Reading the interface between a minibinder and a DUF402 protein

A protein surface that mixes aromatic and aliphatic side chains with charged ones poses a double problem. A binder must shield the greasy groups from water while giving any polar group it buries a suitable partner. The target here, a DUF402 domain-containing protein, presents such a surface to a 67-residue minibinder.

Target sequence: MSGSTDPSDNSEWRLLRVQAGERLLWLCVVNPELWTYVYIPDSGRFHLNKGVFVDYVWDGELTYVPIDVQEARDLIAARVGALPPAITSDQRRRYLSDEQLDTEVAFTHVERASRERDAKPES

Starting binder sequence: PPKFLDPFFTSNNMYAEDVAEEMNEEHYEEILESIRKLKESGDKSDAALFLIEILEDIAEAYRELNQ

Modelled complex:
């Protein structure tokens, strides 16, 4: 049983910090269809990730903490999510070939969603 | 959710194949049961449909590796 809020009920663009316990793993953005993108410093972009999607929507073991754009930029500067040097060249290529989302486009979506929520005439 | 679906070190393009390579028959049966439960739930959201698609791809990859 999830906590008080089911992630599948959220229909807006969101930025998330992804953790295993206290260990920080990834910066992530989720769109209204819950498609889940993970930031990879090696490419400088967000990449569609089916494994994180499954973990997120199916109450997996990872913790997803909502964050704002400024914290996301801090995580980027810290190179959170950099691919380990131990992965093979083929694995690296496959990670970097997945469907990509431009970082500033993602941030624009997130900030637009926030402004629209705050400006909504009826709440 | 099963632990073998851990997102570490899997690529999106080969996720089903990479997961299936690490599975055994018990994991396969768990995947099939999860698909049945999701379909029986009646959840038609985009997330539920995509999850079912991913699980079905994993099950198919497993069958191909073990034929």

All structures and outcomes here are computed predictions about the interface, not measurements. Each mutant is made from the best design so far, the incumbent, and compared with it. Mutations are always in the binder.

Suppose we introduce N12D/A47L. What happens to binding?

Prediction: Binding decreases sharply. In the starting design, the binder's loop residue Asn12 lies against target Leu48, Lys50 and Asp98 and hydrogen-bonds to the Lys50 backbone. Binder Ala47, in helix 4, touches target Leu34 and Phe53. The mutant cannot be placed reliably. A new carboxylate near Asp98 may be repelled, but the two mutations cannot be judged separately.

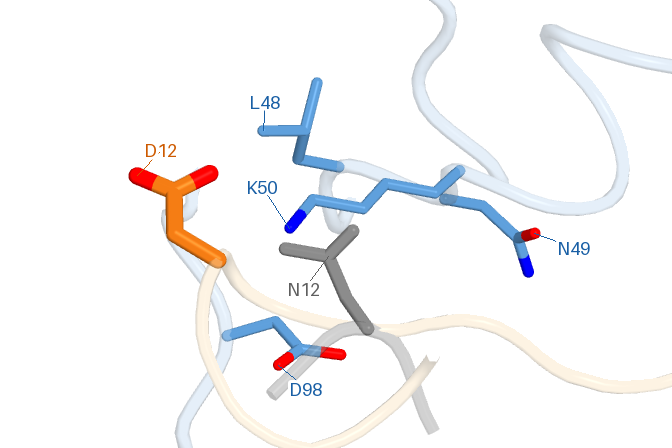
N12D, laid onto the earlier pose, with the old side chain gray, the new one orange and target Leu48, Asn49, Lys50 and Asp98 blue. Throughout, dashed lines are the polar contacts of just the one model drawn; only those that persist from model to model count as bonds in the text.

If Y15T went into the binder, would the complex be more or less stable?

Prediction: Much less stable. Binder Tyr15, in the same loop, rests on target Lys50 and Gly51, and with threonine no convincing complex forms. A short, branched side chain probably cannot reproduce the fit of the tyrosine.

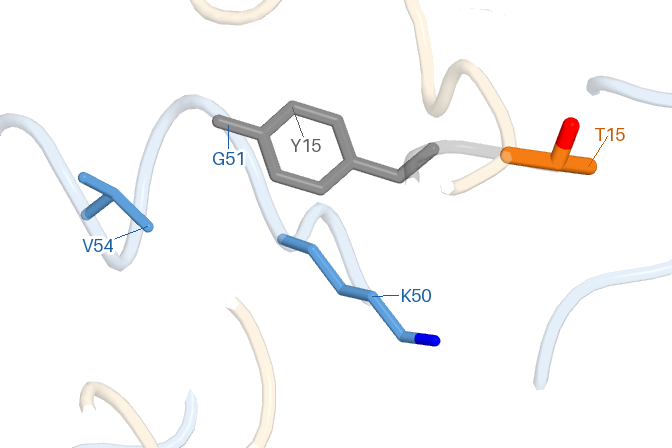
Y15T beside target Lys50, Gly51 and Val54.

Does the F8I/D18G mutant bind more tightly or more loosely than the incumbent?

Prediction: Neither; it binds about as well, and is not kept. Binder Phe8 in helix 1 only grazes target Trp26, and Asp18 in helix 2 has no lasting contact. Neither replacement engages the target, so there seems little to gain or lose.

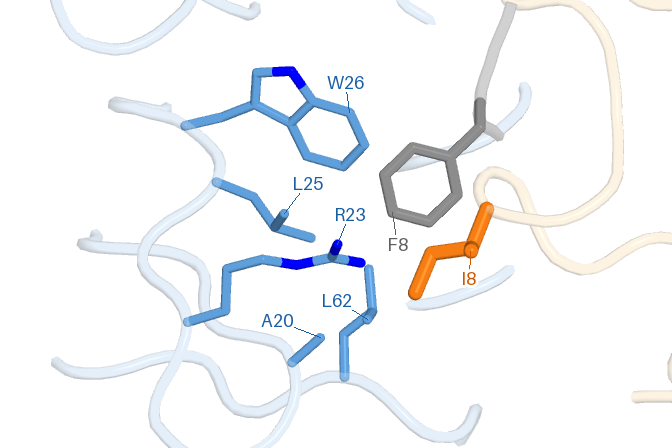
F8I with target Ala20, Arg23, Leu25, Trp26 and Leu62.

Should N12Q/A47Y be avoided?

Prediction: Yes, binding drops steeply. The model finds no dependable binding mode. Glutamine keeps the amide of binder Asn12 but extends it, perhaps spoiling the hydrogen bond to the target Lys50 backbone. Tyrosine may crowd target Leu34 and Phe53. Either could be responsible.

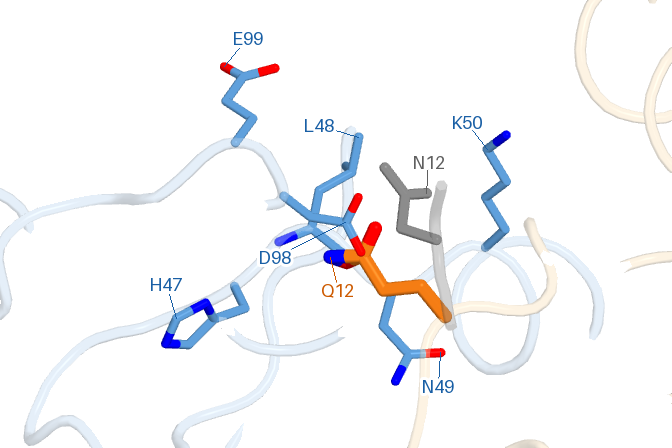
N12Q among target His47, Leu48, Asn49, Lys50, Asp98 and Glu99.

Is P1D a favorable change for binding?

Prediction: No, strongly unfavorable. The binder's N-terminal Pro1 sits against target Trp58, Asp59 and Gly60, whereas the mutant's placement is uncertain. Trading a nonpolar ring for a negative charge plausibly suits neither the tryptophan nor the neighboring acid.

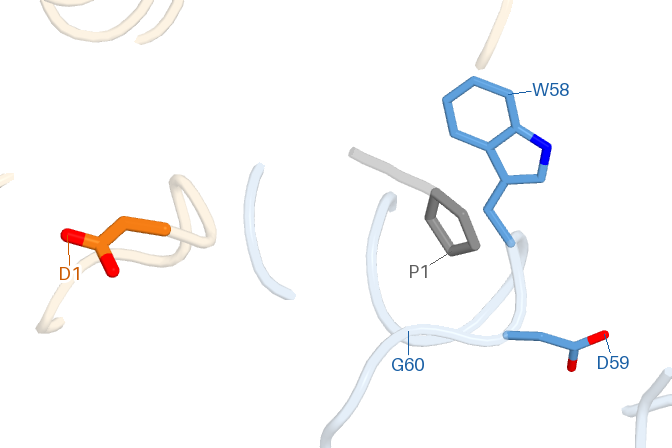
P1D, laid onto the earlier pose, near target Trp58, Asp59 and Gly60.

What happens to binding if we introduce K3N?

Prediction: Binding decreases greatly. Binder Lys3 in helix 1 just brushes target Glu61, yet asparagine leaves the binder without a clear position. Lost charge attraction may contribute, but so faint a contact does not explain so large an effect.

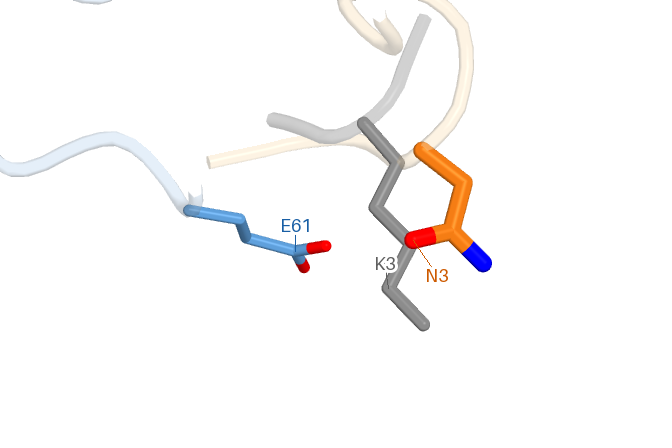
K3N beside target Glu61.

With D46K/F50K in the binder, would the complex be more or less stable?

Prediction: More stable, and this mutant becomes the incumbent. In helix 4, binder Asp46 sits close to the like charge of target Glu33; lysine instead hydrogen-bonds to the target Pro32 backbone. Binder Phe50 touches target Lys50 and Phe53, while its lysine replacement lies along target Glu33, Trp35 and Phe53. Binder Ala47 also gains target Val57. The pair probably relieves repulsion while preserving packing, since lysine carries its charge on a long hydrocarbon stem.

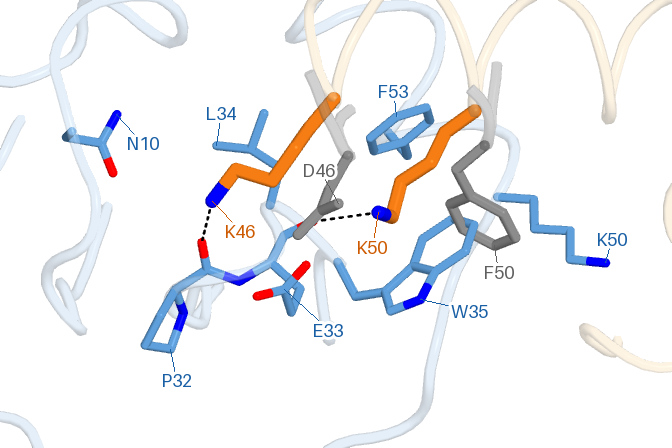
D46K/F50K with target Pro32, Glu33, Trp35, Lys50 and Phe53.

Does F8Y/K46Q hold the target more tightly or more loosely than the new incumbent?

Prediction: Neither; it binds about as well, and the incumbent stays. Binder residue 8 goes from skimming target Asn49 to resting on Leu25 and Trp26, while Gln46 gives up the bond to target Pro32. A gain may offset a loss, or both may matter little.

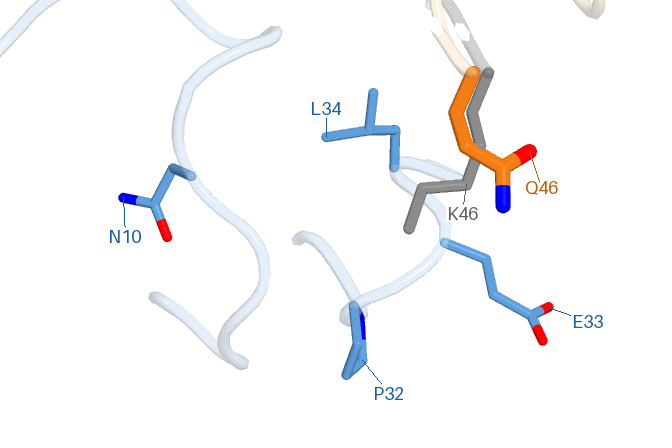
K46Q near target Asn10, Pro32, Glu33 and Leu34.

Should K46R/A47L be avoided?

Prediction: Yes, binding drops. Binder Arg46 exchanges the bond to target Pro32 for a salt bridge with Glu33. Binder Leu47 keeps target Val57 and adds Leu34 and Phe53. These apparent gains do not explain the result, a reminder that more contact need not mean a better fit.

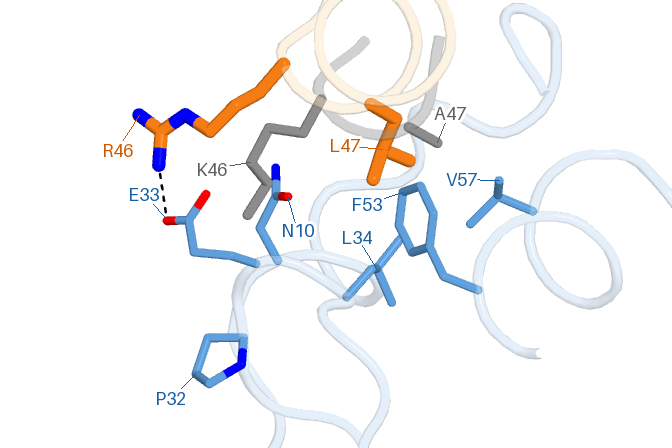
K46R/A47L with target Pro32, Glu33, Leu34, Phe53 and Val57.

Would S11W/L38Y be favorable for binding?

Prediction: No, unfavorable. In the binder loop, Ser11 touches target Arg94 and hydrogen-bonds to Asp98; tryptophan instead reaches target Trp26, Gly81, Leu83, Pro84 and Tyr95. Binder Tyr38 in helix 3 makes a new contact with target Trp58. However, the binder shifts, pulling its Pro1 off target Asp59 and its Pro7 off target Gly51 and Val52. Accommodating the larger rings may cost more than they return.

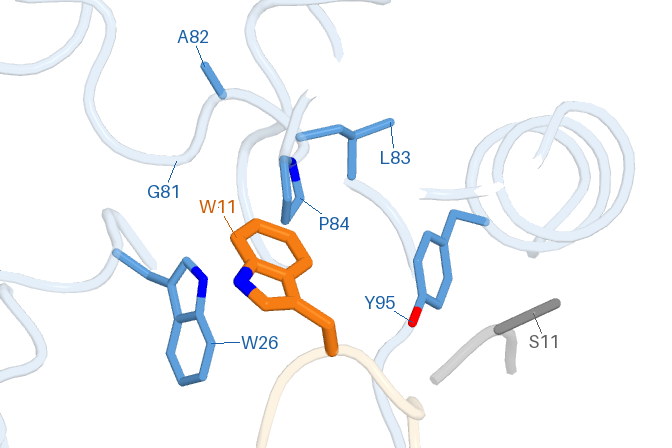
S11W, with the old binder laid onto the new pose, among target Trp26, Gly81, Leu83, Pro84 and Tyr95.

Suppose F9M goes in. How does binding respond?

Prediction: Binding stays about level, and the incumbent remains. Binder Phe9 in helix 1 leans on target Leu83 and Tyr95, whereas methionine shows only a backbone hydrogen bond to Tyr95. The ring appears dispensable in this pose.

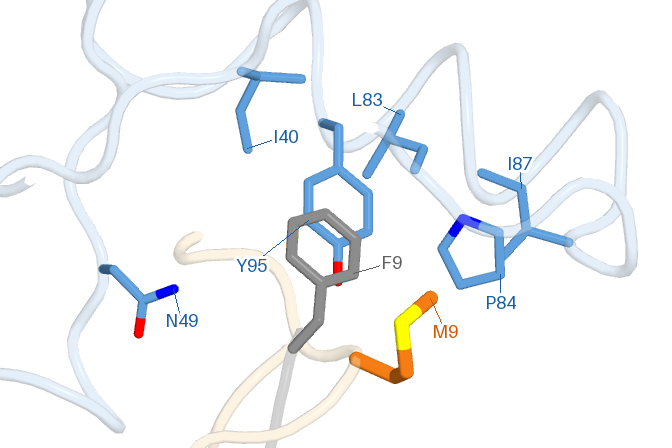
F9M with target Ile40, Asn49, Leu83, Pro84, Ile87 and Tyr95.

Would P1N/I54D make the complex more or less stable?

Prediction: Far less stable. Binder Ile54 in helix 4 nestles among target Trp35, Lys50, Phe53 and Val54, and the mutant has no trustworthy pose. Burying a carboxylate in this largely nonpolar patch is probably costly, though removing binder Pro1 from target Trp58 may also contribute.

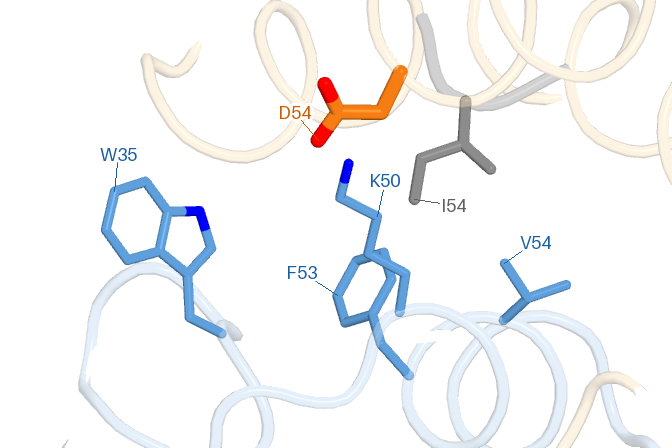
I54D among target Trp35, Lys50, Phe53 and Val54.

Does K50V/L51Y bind more tightly or more loosely than the incumbent?

Prediction: Much more loosely. Binder Lys50 covers target Glu33, Trp35 and Phe53, and its helix neighbor Leu51 meets target Val54 and Trp58. With both replaced, no reliable arrangement emerges. Valine may be too short, tyrosine too bulky, or both.

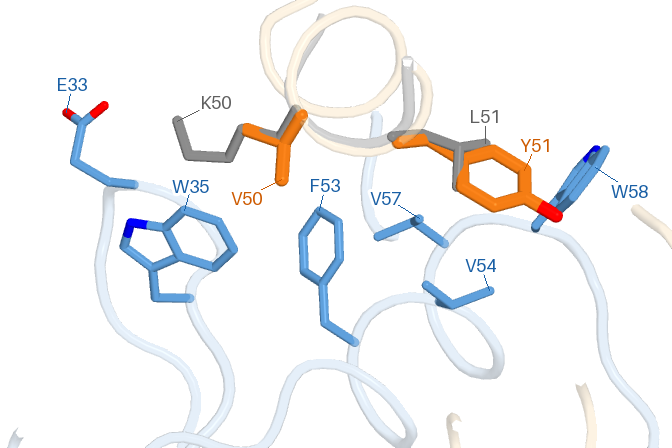
K50V/L51Y, laid onto the earlier pose, with target Glu33, Trp35, Phe53, Val54, Val57 and Trp58.

Should K50V on its own be avoided?

Prediction: Yes, binding drops. Valine retains target Trp35 and Phe53 but loses Glu33, which binder Lys46 now touches. Lysine's reach and charge therefore seem useful at position 50. The milder loss here suggests that L51Y adds harm of its own in the double mutant.

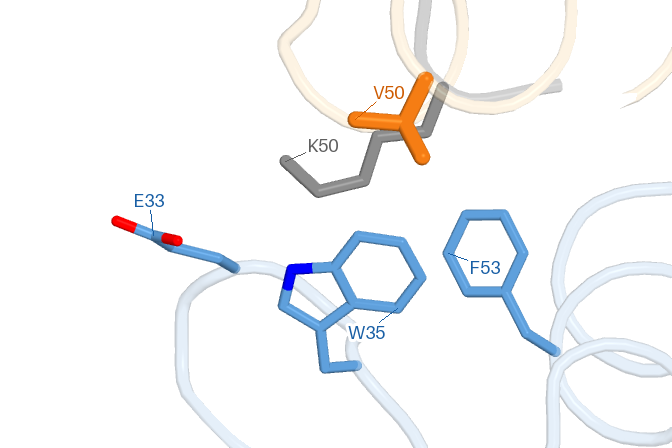
K50V beside target Glu33, Trp35 and Phe53.

Is P1I/P7V a favorable change?

Prediction: No, unfavorable. Binder Ile1 keeps target Trp58 but loses Asp59 and Gly60. Binder Pro7 in helix 1 contacts target Trp26, Gly51, Val52, Asp55 and Leu62, and valine holds none of them. The binder moves, breaking the salt bridge from its Lys3 to target Glu61 and bringing its Asp6 near that acid. This exchange may hurt, but neither mutation can be singled out.

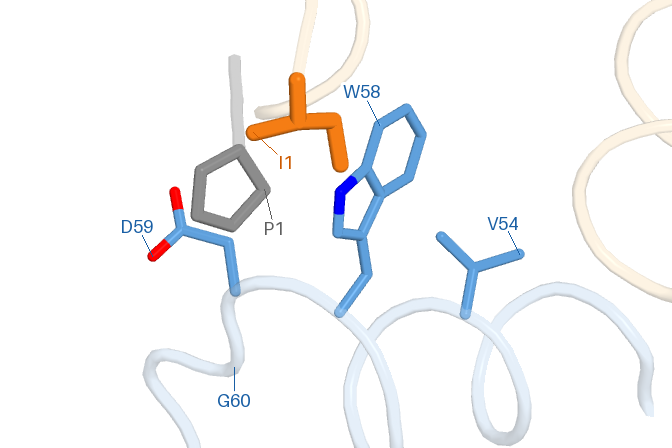
P1I near target Val54, Trp58, Asp59 and Gly60.

Suppose we introduce P7K/E21K. What happens to binding?

Prediction: Binding increases, and both mutations are carried forward. Binder Lys7 gives up the proline's contacts, and position 21 in helix 2 has no stable contact before or after. The pose changes: binder Phe9 gains target Gly51 and Val54, while binder Leu5 leaves target Trp58 and binder Asp6 again approaches target Glu61. The benefit may come from this reseating, but the contacts offer no clear explanation.

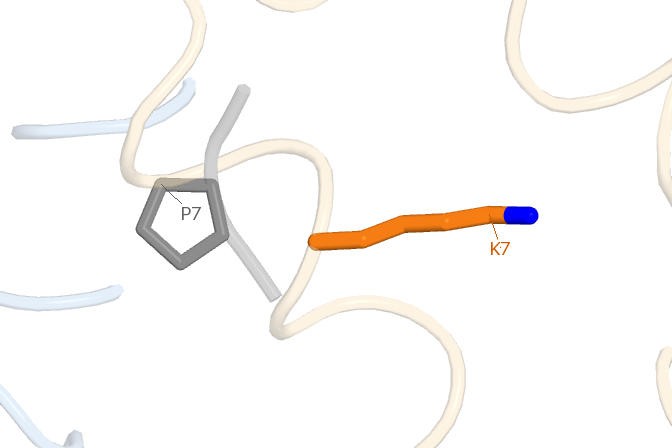
P7K, with the old binder laid onto the new pose and no target residue near enough to draw.

If N12P went into the binder, would the complex be more or less stable?

Prediction: Much more stable, making this the incumbent. In the shifted pose, binder Asn12 touches target Leu83 and Tyr95 and makes a backbone hydrogen bond to Asn49. Proline keeps all of these, and the gains fall to its neighbors. Binder Ser11 adds a backbone hydrogen bond to target Asn49, while binder Asn13 and Met14 settle against target Asp98 and Lys50, respectively. Proline restricts backbone rotation, so it may hold the loop in a shape that fits.

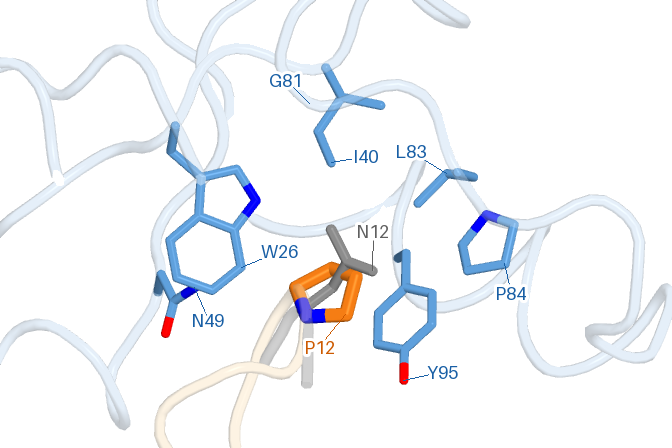
N12P with target Trp26, Ile40, Asn49, Leu83, Pro84 and Tyr95.

Does N13A/Y15W bind more tightly or more loosely than this incumbent?

Prediction: Far more loosely. Binder Asn13 hydrogen-bonds to target Asp98 and to the backbone of Leu48 and Lys50; alanine keeps only a contact with target Tyr95. Binder Tyr15 lies against target Arg94, Tyr95 and Asp98 and hydrogen-bonds to the last, while tryptophan retains only Arg94. Dismantling this polar network is the likely cause, with each mutation's share unknown.

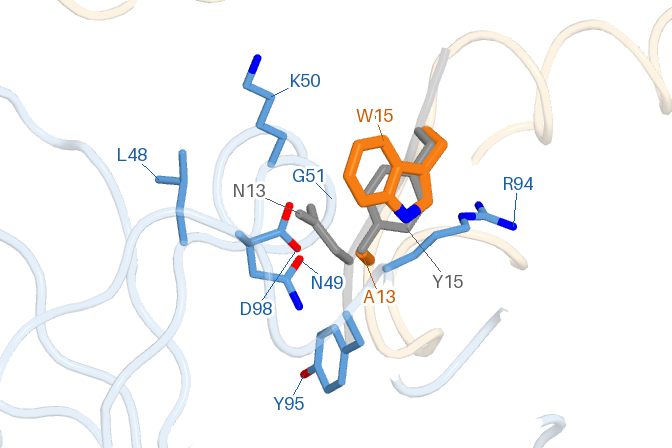
N13A/Y15W with target Leu48, Asn49, Lys50, Arg94, Tyr95 and Asp98.

Should Y15Q/L51P be avoided?

Prediction: Yes, binding falls steeply. The model cannot settle on a complex. Glutamine removes the binder's ring from target Arg94, Tyr95 and Asp98. Proline replaces a leucine that covers target Phe53, Val54, Val57 and Trp58 and, lacking a backbone NH, may also disrupt helix 4. Either change could account for the loss.

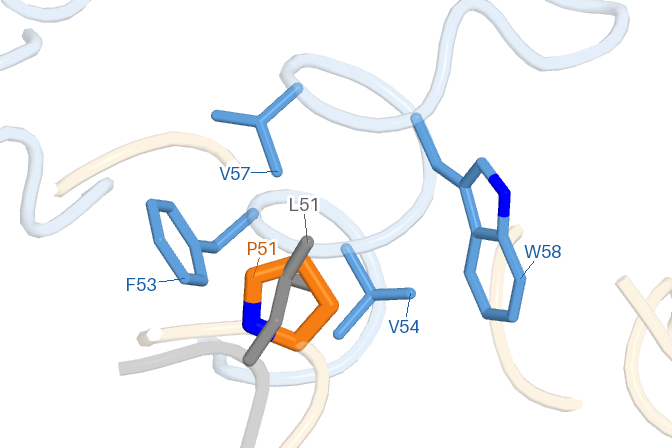
L51P beside target Phe53, Val54, Val57 and Trp58.

The best design overall carries P7K/N12P/E21K/D46K/F50K. Its interface is modelled with confidence, and it is predicted to bind far better than the starting design.

Final binder sequence: PPKFLDKFFTSPNMYAEDVAKEMNEEHYEEILESIRKLKESGDKSKAALKLIEILEDIAEAYRELNQ

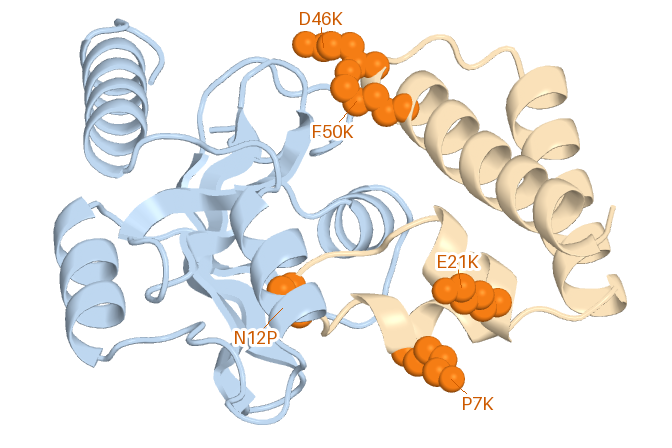
The whole final complex, with the target pale blue, the binder pale orange and side chains that differ from the start as orange spheres.

The predictions favor a binder that covers the target's nonpolar helix with nonpolar side chains. Binder Ala47, Leu51, Ile54 and Leu55 together meet target Phe53, Val54, Val57 and Trp58, and binder Pro1 and Pro2 also rest on that tryptophan. Near the target's acids they favor lysine at binder position 3, facing Glu61, and at position 50, facing Glu33, with a non-acidic residue at 46.

In the binder loop, the final pose favors Pro12 against target Leu83 and Tyr95, with Asn13 and Tyr15 supplying hydrogen bonds around target Asp98. Positions 8 and 9 tolerate the replacements tried, though only in the earlier pose. The predictions argue against aspartate at 1, asparagine at 3, threonine at 15 and valine at 50. On the weaker evidence of paired mutations, they also discourage extra bulk at 11, 47 or 51, alanine at 13, an acid at 54 and proline within helix 4.